Designing a minibinder against a Cyanovirin-N domain-containing protein

Our target was a Cyanovirin-N domain-containing protein from Sordariomycetes.

Here is its sequence: MLFGRDFIPTVLALALSATSAEATIAIGTAAGFNVMWVDGTDPCRWTRINNQPDNPCNIHLANGLSGNGFKYMLEGCGGPLWLVNDDGSFNSNCRSASANLACNVHRTYLC

And here is the starting minibinder: MSKMEETLDFMTELLLAGEAEMIEVQVTASDGKTFDFRLIQDENGDFYLYAFSKDKKDEDFVEAVKQQKEIMKKLEKKYGSKFHIILQN

The two are predicted to dock like this:
């Protein structure tokens, strides 16, 4: 108790959006759901994350996205969002990108 | 300057230089217990430090978060940027 508690910080990872983020992933809402899809593909073929009033982060997708067959997980709810790949590795940071699209799909972020 | 301050400052510089988009740091207490922190910058230039713990009331976690908040106040002055902290389970 002679000093405050001492902690040892270790940098574990430096993450960048790699070329493995070849697809831009759109996040939004549709039909009362939080949804995602591959940006630039048909937004009417969105993939459901969960029901809209619920937190969309840390939700394992049942199926891969129609546009590329991959699964992603949204993280960072409460602040700026980021996307992780199915294996848990960093995919990309998200940015605000609001748009009203076909099939009453409302995009809010691009990752 | 403490090791915690040196590390958060280094992480901030890497984000500003575009050498990383997200940085994960593990903070180890004297008994070997660890807590993960992640630093990112939002689209407005604000920094967000995510602090992870299964028990947000753990006394070491609370102290680590307190120290990070104190450091963040110094870094806000140094960089002219806002810093925020978000607690995660």
């Amino acid at each position: 108790m002679l000093f405050g508690r001492d902690f040892i910080p270790t940098v574990l990872a430096l993450a960048l959006s790699a070329t493995s983020a070849e697809a831009t992933i759109a996040i939004g809402t549709a039909a009362g759901f939080n949804v995602m899809w591959v940006d630039g593909t048909d937004p009417c073929r969105w993939t459901r994350i969960n029901n809209q009033p619920d937190n969309p982060c840390n939700i394992h997708l049942a199926n891969g996205l129609s546009g590329n067959g991959f699964k992603y997980m949204l993280e960072g709810c409460g602040g700026p969002l980021w996307l992780v790949n199915d294996d848990g590795s960093f995919n990309s940071n998200c940015r605000s990108a609001s748009a009203n699209l076909a099939c009453n799909v409302h995009r809010t972020y691009l990752c | 300057m403490s090791k915690m301050e040196e590390t958060l400052d280094f992480m901030t510089e890497l984000l500003l230089a575009g050498e990383a988009e997200m940085i994960e740091v593990q903070v180890t207490a004297s008994d070997g217990k660890t807590f993960d922190f992640r630093l990112i910058q939002d689209e407005n230039g604000d920094f967000y430090l995510y602090a992870f713990s299964k028990d947000k009331k753990d006394e070491d976690f609370v102290e680590a978060v307190k120290q990070q908040k104190e450091i963040m106040k110094k870094l806000e002055k140094k960089y002219g940027s806002k810093f925020h902290i978000i607690l995660q389970n």

Nothing here was measured experimentally; the structures and the effects on binding are all computational predictions.

The first variant changed M to L at position 4, in the binder's first helix, where methionine rested against the target's F7. So, this variant versus the baseline, our starting design: it was predicted to bind far more weakly. It could not be placed reliably on the target, leaving no new contacts to inspect. Perhaps the space beside F7 needed a flexible, unbranched chain.

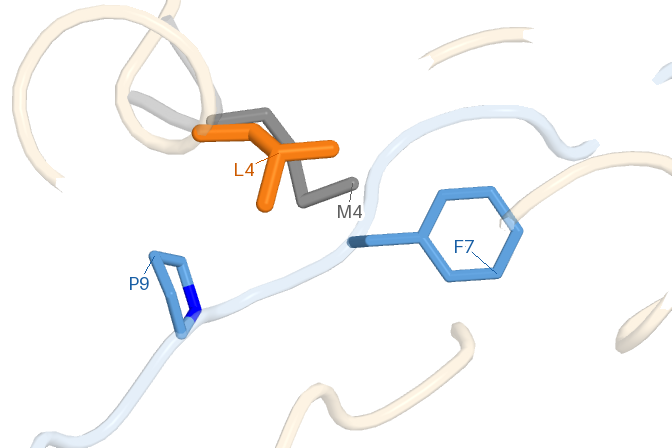
M to L at position 4 near target F7 and P9, with the old side chain gray, the new one orange and target residues blue. The close-ups each come from a single predicted structure, whose polar contacts are dashed; the description keeps to bonds found in a majority of the models.

Next came Y to R at position 50, in the third strand. The tyrosine hydrogen-bonded to the target's backbone at G76 and P80 and lay against G76 and W82. This variant showed much poorer predicted binding. No trustworthy bound arrangement emerged. Arginine can donate hydrogen bonds too, but a flexible, charged chain was probably a poor substitute for an aromatic ring beside tryptophan.

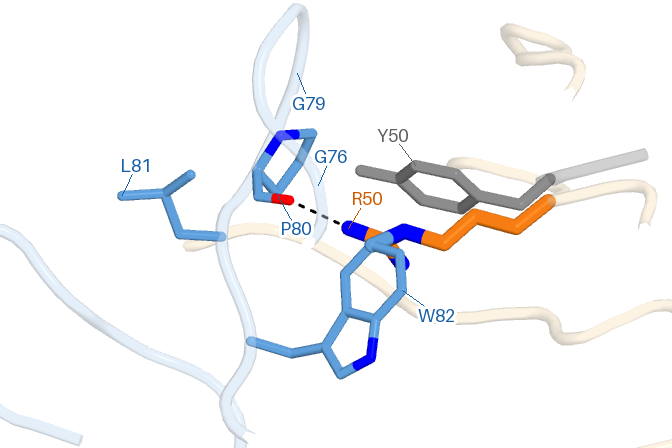
Y to R at position 50, with target G76, G79, P80, L81 and W82.

Then we had Q to T at position 26, in the first strand, where glutamine paired its backbone with the target's T10 and touched L12. The substitution sharply reduced predicted affinity. Yet threonine kept both interactions. Elsewhere, binder V27 gained contact with target P9, and binder E21 lost target L16. Those small shifts did not explain so large a drop.

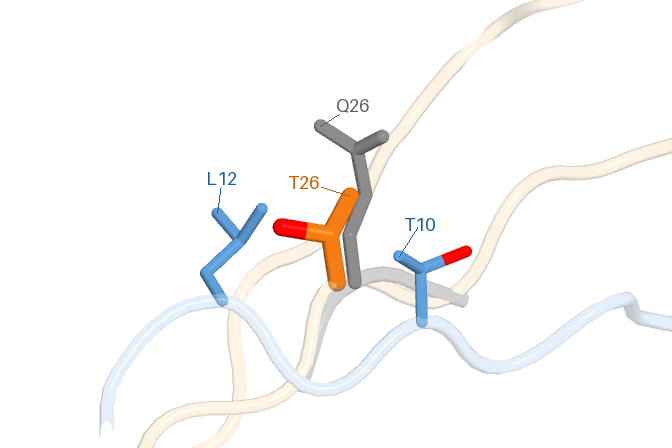
Q to T at position 26, beside target T10 and L12.

In the same strand came E to S at position 21. The glutamate paired with the target's A15 backbone, touched L16, S17 and F90, and hydrogen-bonded to S17 and, through its own backbone, N93. The computed effect on binding was unfavorable. Serine preserved all those interactions, so the contacts offered no explanation, though the lost length or charge may have mattered.

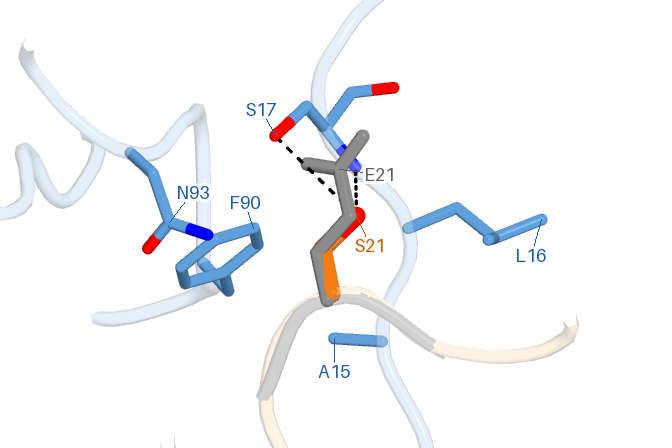
E to S at position 21, among target A15, L16, S17, F90 and N93.

The next variant combined Q to M at position 26 with E to T at position 63. The glutamine met the target's T10 and L12, while the glutamate, in the second helix, leaned on its R5 and F7. Set side by side, variant and baseline were predicted to bind about equally, and the baseline stayed. Both new residues kept the old contacts, suggesting that neither original polar group was essential in this combination.

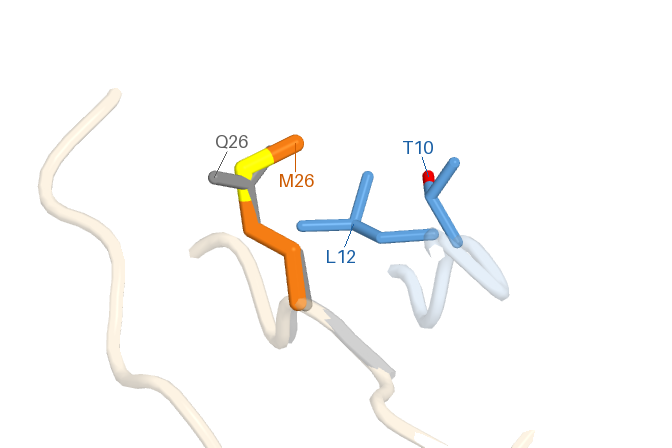
Q to M at position 26, beside target T10 and L12.

Back in the first helix, we had M to I at position 4, again replacing the methionine against the target's F7. This variant showed far poorer modelled binding. As with leucine, no dependable complex was found. Both replacements were hydrophobic and close to methionine in size, so the likely issue was shape: branched chains lack its reach and flexibility.

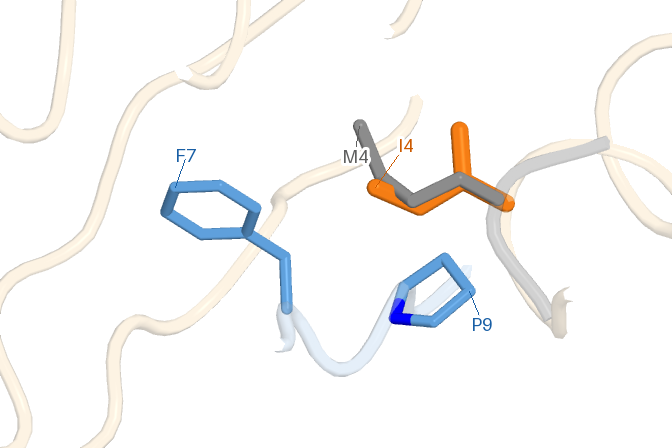
M to I at position 4, near target F7 and P9.

Then came I to M at position 23, a first-strand residue resting on the target's L14. The substitution reduced predicted affinity. Methionine still reached that leucine, but the binder's own L14 no longer did, and binder E21 lost its hydrogen bond to the target's S17 backbone. Isoleucine favors strands and may have held this end of the interface steadier.

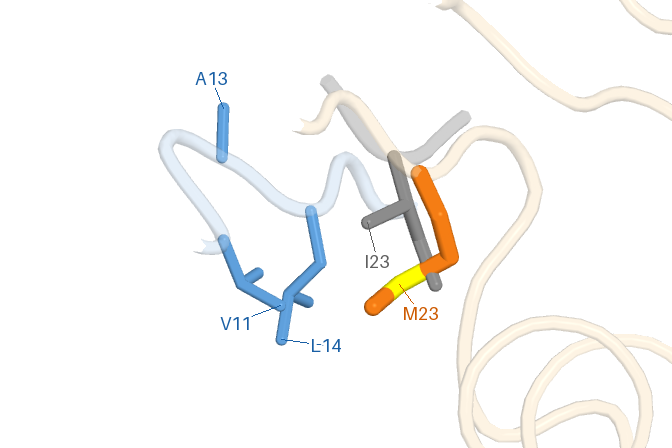
I to M at position 23, with target V11, A13 and L14.

The following variant paired L to E at position 14, in the first helix, with E to K at position 19, in the loop after it. The leucine touched the target's L14, and the glutamate only grazed its L16. The predicted effect on binding was favorable, and this became the baseline. Both new residues merely brushed those same partners, but binder F10 now met target V11. The helix may have settled differently against the target's strand, although neither mutation could be credited alone.

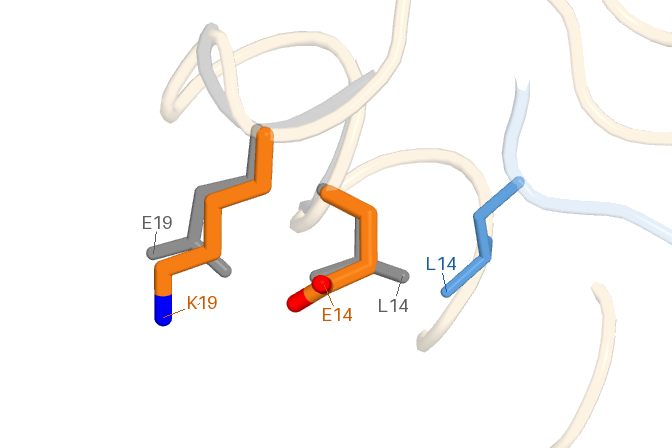
L to E at position 14 and E to K at position 19, with target L14.

On that background came E to L at position 24, in the first strand. The glutamate made backbone hydrogen bonds with the target's L12 and A13 and lay against L12. So, leucine versus the baseline: the variant was predicted to bind more tightly, and it was carried forward. The backbone pairing held, while leucine leaned on target A13. Binder M22 gave up packing against target A15 and reached W82. A nonpolar side chain probably suited these hydrophobic surroundings better than a carboxylate, which is costly to remove from water.

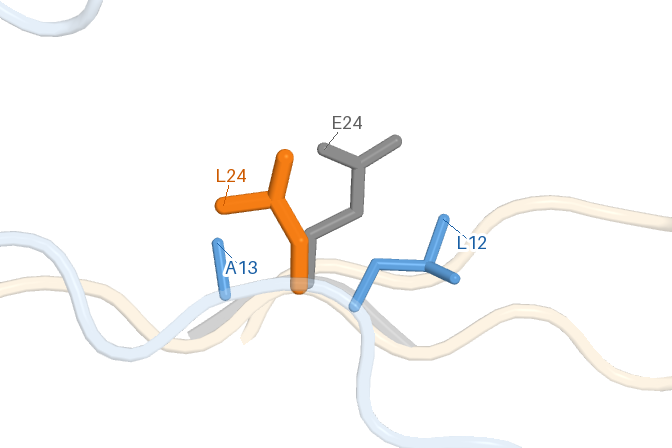
E to L at position 24, beside target L12 and A13.

Next, Q to T at position 26 returned, together with L to G at position 75. The glutamine still met the target's T10 and L12; the leucine, in the second helix, had no lasting target contact. This variant showed essentially unchanged predicted binding and was not kept. Threonine retained the local contacts and glycine made no steady ones, while binder V25 lost target T10 and binder V27 lost target P9. Threonine's earlier penalty apparently depended on context, whether the newer baseline or the accompanying glycine.

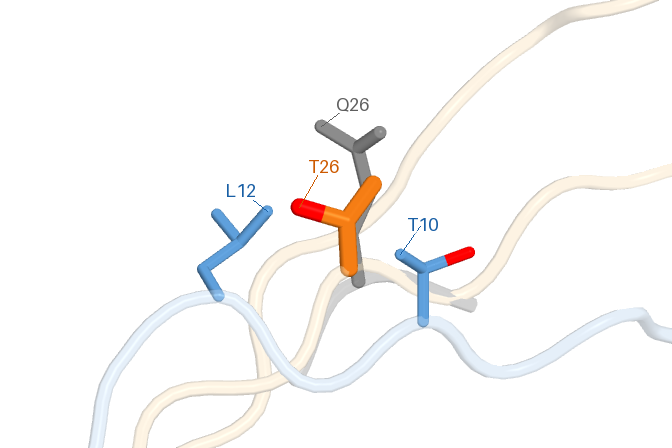
Q to T at position 26, with target T10 and L12.

Then we had Y to G at position 50, removing the side chain that bonded to the target's G76 and P80 backbone and touched W82. The substitution greatly reduced computed affinity. Glycine made no persistent contact. Binder R38 lost its salt bridge to target E75 and moved against W82, which binder M22 left for A15, while binder L24 shifted from target A13 to L12. Taken with the arginine result, this suggested that tyrosine's ring and hydroxyl organized the whole patch.

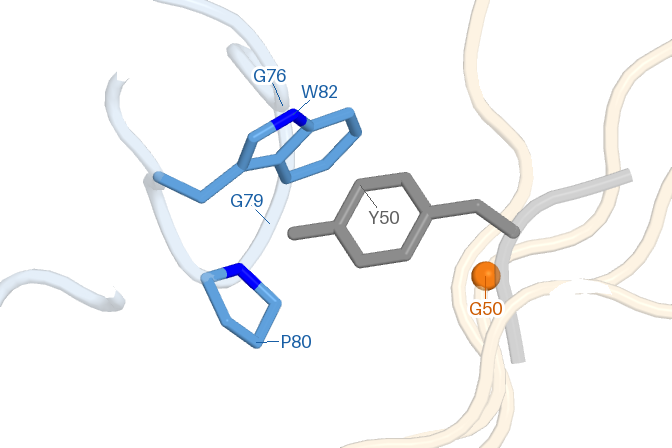
Y to G at position 50, with target G76, G79, P80 and W82.

Another pair followed: I to V at position 40, in the second strand, and Q to V at position 88, in the fourth. The isoleucine sat against the target's P80 and W82, and the glutamine hydrogen-bonded to its C77 backbone. The predicted effect on binding was strongly unfavorable. Binder V40 only skimmed target P80 and N93, and binder V88 had no stable contact. Again the salt bridge to target E75 disappeared, and binder R38 replaced M22 against target W82. Valine was probably too short at one site and could not supply the hydrogen bond at the other, but their shares of the loss were unknown.

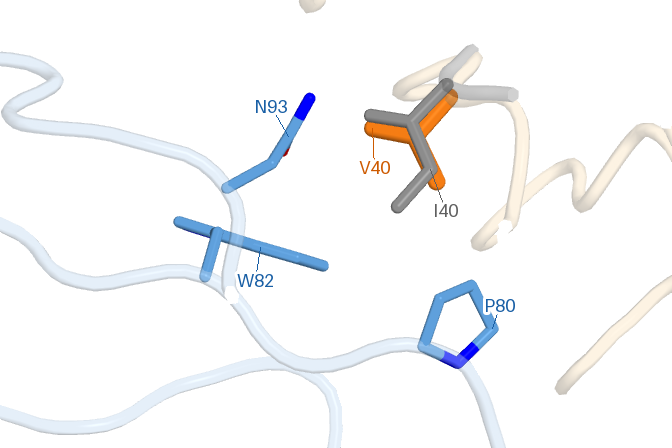
I to V at position 40, near target P80, W82 and N93.

Next door came L to F at position 39, a second-strand residue with no sustained target contact. Against the baseline, this variant was expected to bind more tightly, and it became the new baseline. Phenylalanine did not engage the target either, but binder M11 gained contact with target V11. The benefit was presumably indirect, with the larger ring perhaps adjusting how the first helix sat on the binder's sheet.

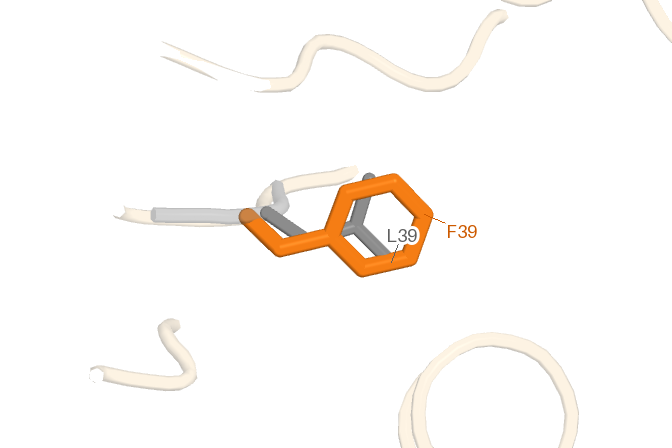
L to F at position 39, with no target residue near enough to be drawn.

The next variant made two first-strand mutations, L to Y at position 24 and A to M at position 29. The leucine paired with the target's L12 and A13 backbone and touched A13; the alanine touched its F7. The variant showed about the same predicted binding, so the baseline stood. Both larger residues kept those contacts, but binder M4 lost target P9, binder D60 lost target F7, and binder Q67 lost its hydrogen bond to target R5. The added bulk seemed tolerated, though opposing effects could have cancelled.

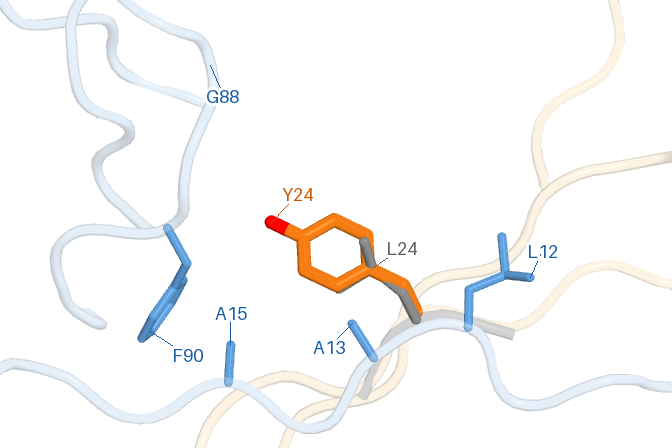
L to Y at position 24, among target L12, A13, A15, G88 and F90.

Also in that strand came M to Q at position 22 with T to V at position 28. The methionine paired with the target's A15 backbone and nestled against W82 and F90, while the threonine paired with its I8 backbone. Together, the substitutions lowered predicted affinity. Those contacts all survived, but binder I40 lost target W82, and binder L24 slid from target A13 to L12. A polar amide may have suited the aromatic patch less well than methionine, although the valine could also have contributed.

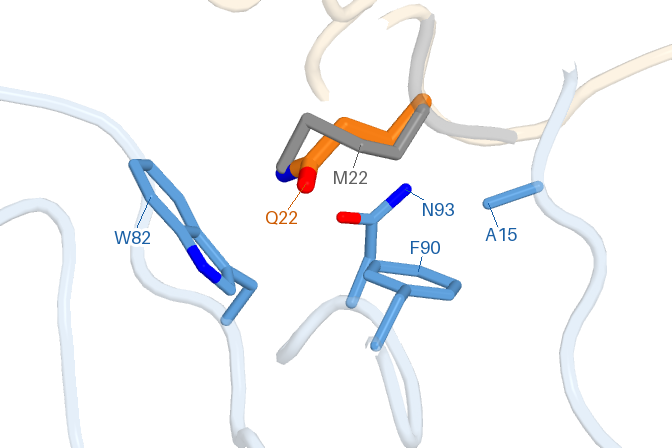
M to Q at position 22, with target A15, W82, F90 and N93.

Then A to S at position 29 came with D to T at position 42. The alanine touched the target's F7, and the aspartate, in the second strand, touched its P80. The modelled effect on binding was unfavorable. Each replacement kept its partner, but binder I40 lost target P80 and W82, and binder M4 lost target P9. Looser hydrophobic packing was a plausible cause, and either mutation might have brought it about.

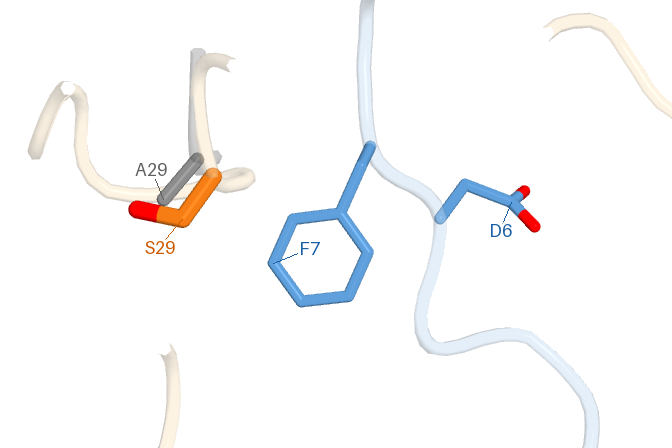
A to S at position 29, beside target D6 and F7.

In the loop before the first strand, we had A to F at position 20, where alanine rested on the target's L14. So, phenylalanine versus the baseline: predicted binding was far weaker. The new residue reached target L14, A15 and L16, yet binder F10 and M11 both lost target V11, and binder E21 lost its bond to the target's S17 backbone. The ring probably won its local contacts by wedging neighboring parts of the interface apart.

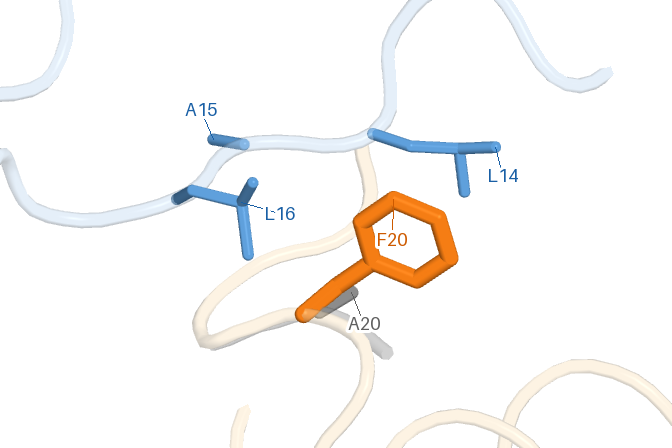
A to F at position 20, with target L14, A15 and L16.

In another loop came E to P at position 43. The glutamate lay along the target's R95 and hydrogen-bonded to both the backbone and side chain of S96. This variant showed poorer predicted binding. Proline scarcely reached R95, the hydrogen bonds vanished, and binder I40 lost target W82. Its short, rigid ring likely could not stand in for a long, acidic chain beside arginine and serine.

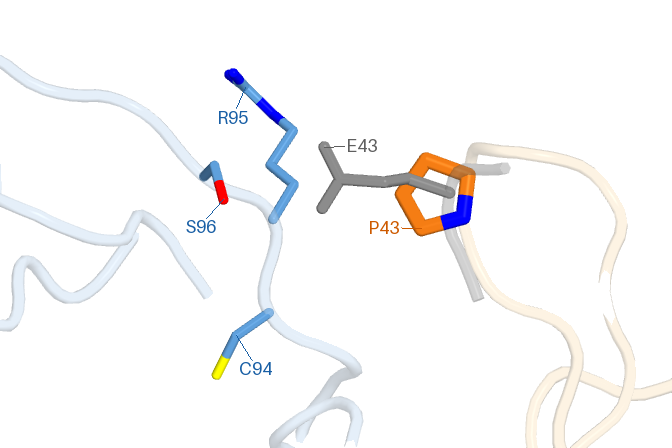
E to P at position 43, near target C94, R95 and S96.

The best design overall therefore carried L to E at position 14, E to K at position 19, E to L at position 24 and L to F at position 39. It was predicted to bind far better than the start, with a confidently modelled interface.

Here is its sequence: MSKMEETLDFMTEELLAGKAEMILVQVTASDGKTFDFRFIQDENGDFYLYAFSKDKKDEDFVEAVKQQKEIMKKLEKKYGSKFHIILQN

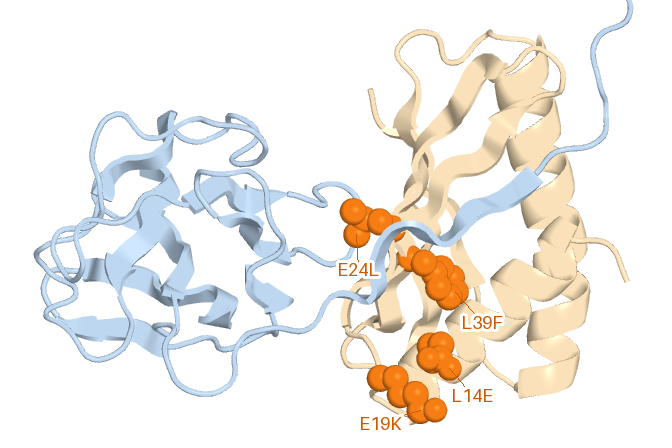
The whole final complex, with the target pale blue, the binder pale orange and side chains that differ from the start as orange spheres.

So what did this target want from a binder? The predictions favored a strand, binder positions 21 to 28, pairing its backbone with the target's stretch from I8 to A15. Along it, they preferred glutamate at 21, isoleucine at 23, leucine over glutamate at 24, and probably methionine at 22 against target W82 and F90. In the binder's first helix, they favored unbranched M4 beside target F7 and P9, with binder F10 and M11 reaching target V11. Those last contacts arrived with mutations elsewhere in the binder: the E14 and K19 pair, and then F39.

Around the target's W82, the predictions favored tyrosine at binder position 50 and a salt bridge from binder R38 to target E75. Paired mutations suggested keeping the binder's hydrophobic I40 and hydrogen-bonding Q88, and its long, polar E43 suited target R95 and S96. The things to avoid were branching at binder position 4, a bulky ring at 20, proline at 43, losing the tyrosine at 50 and, in the starting background, threonine at 26.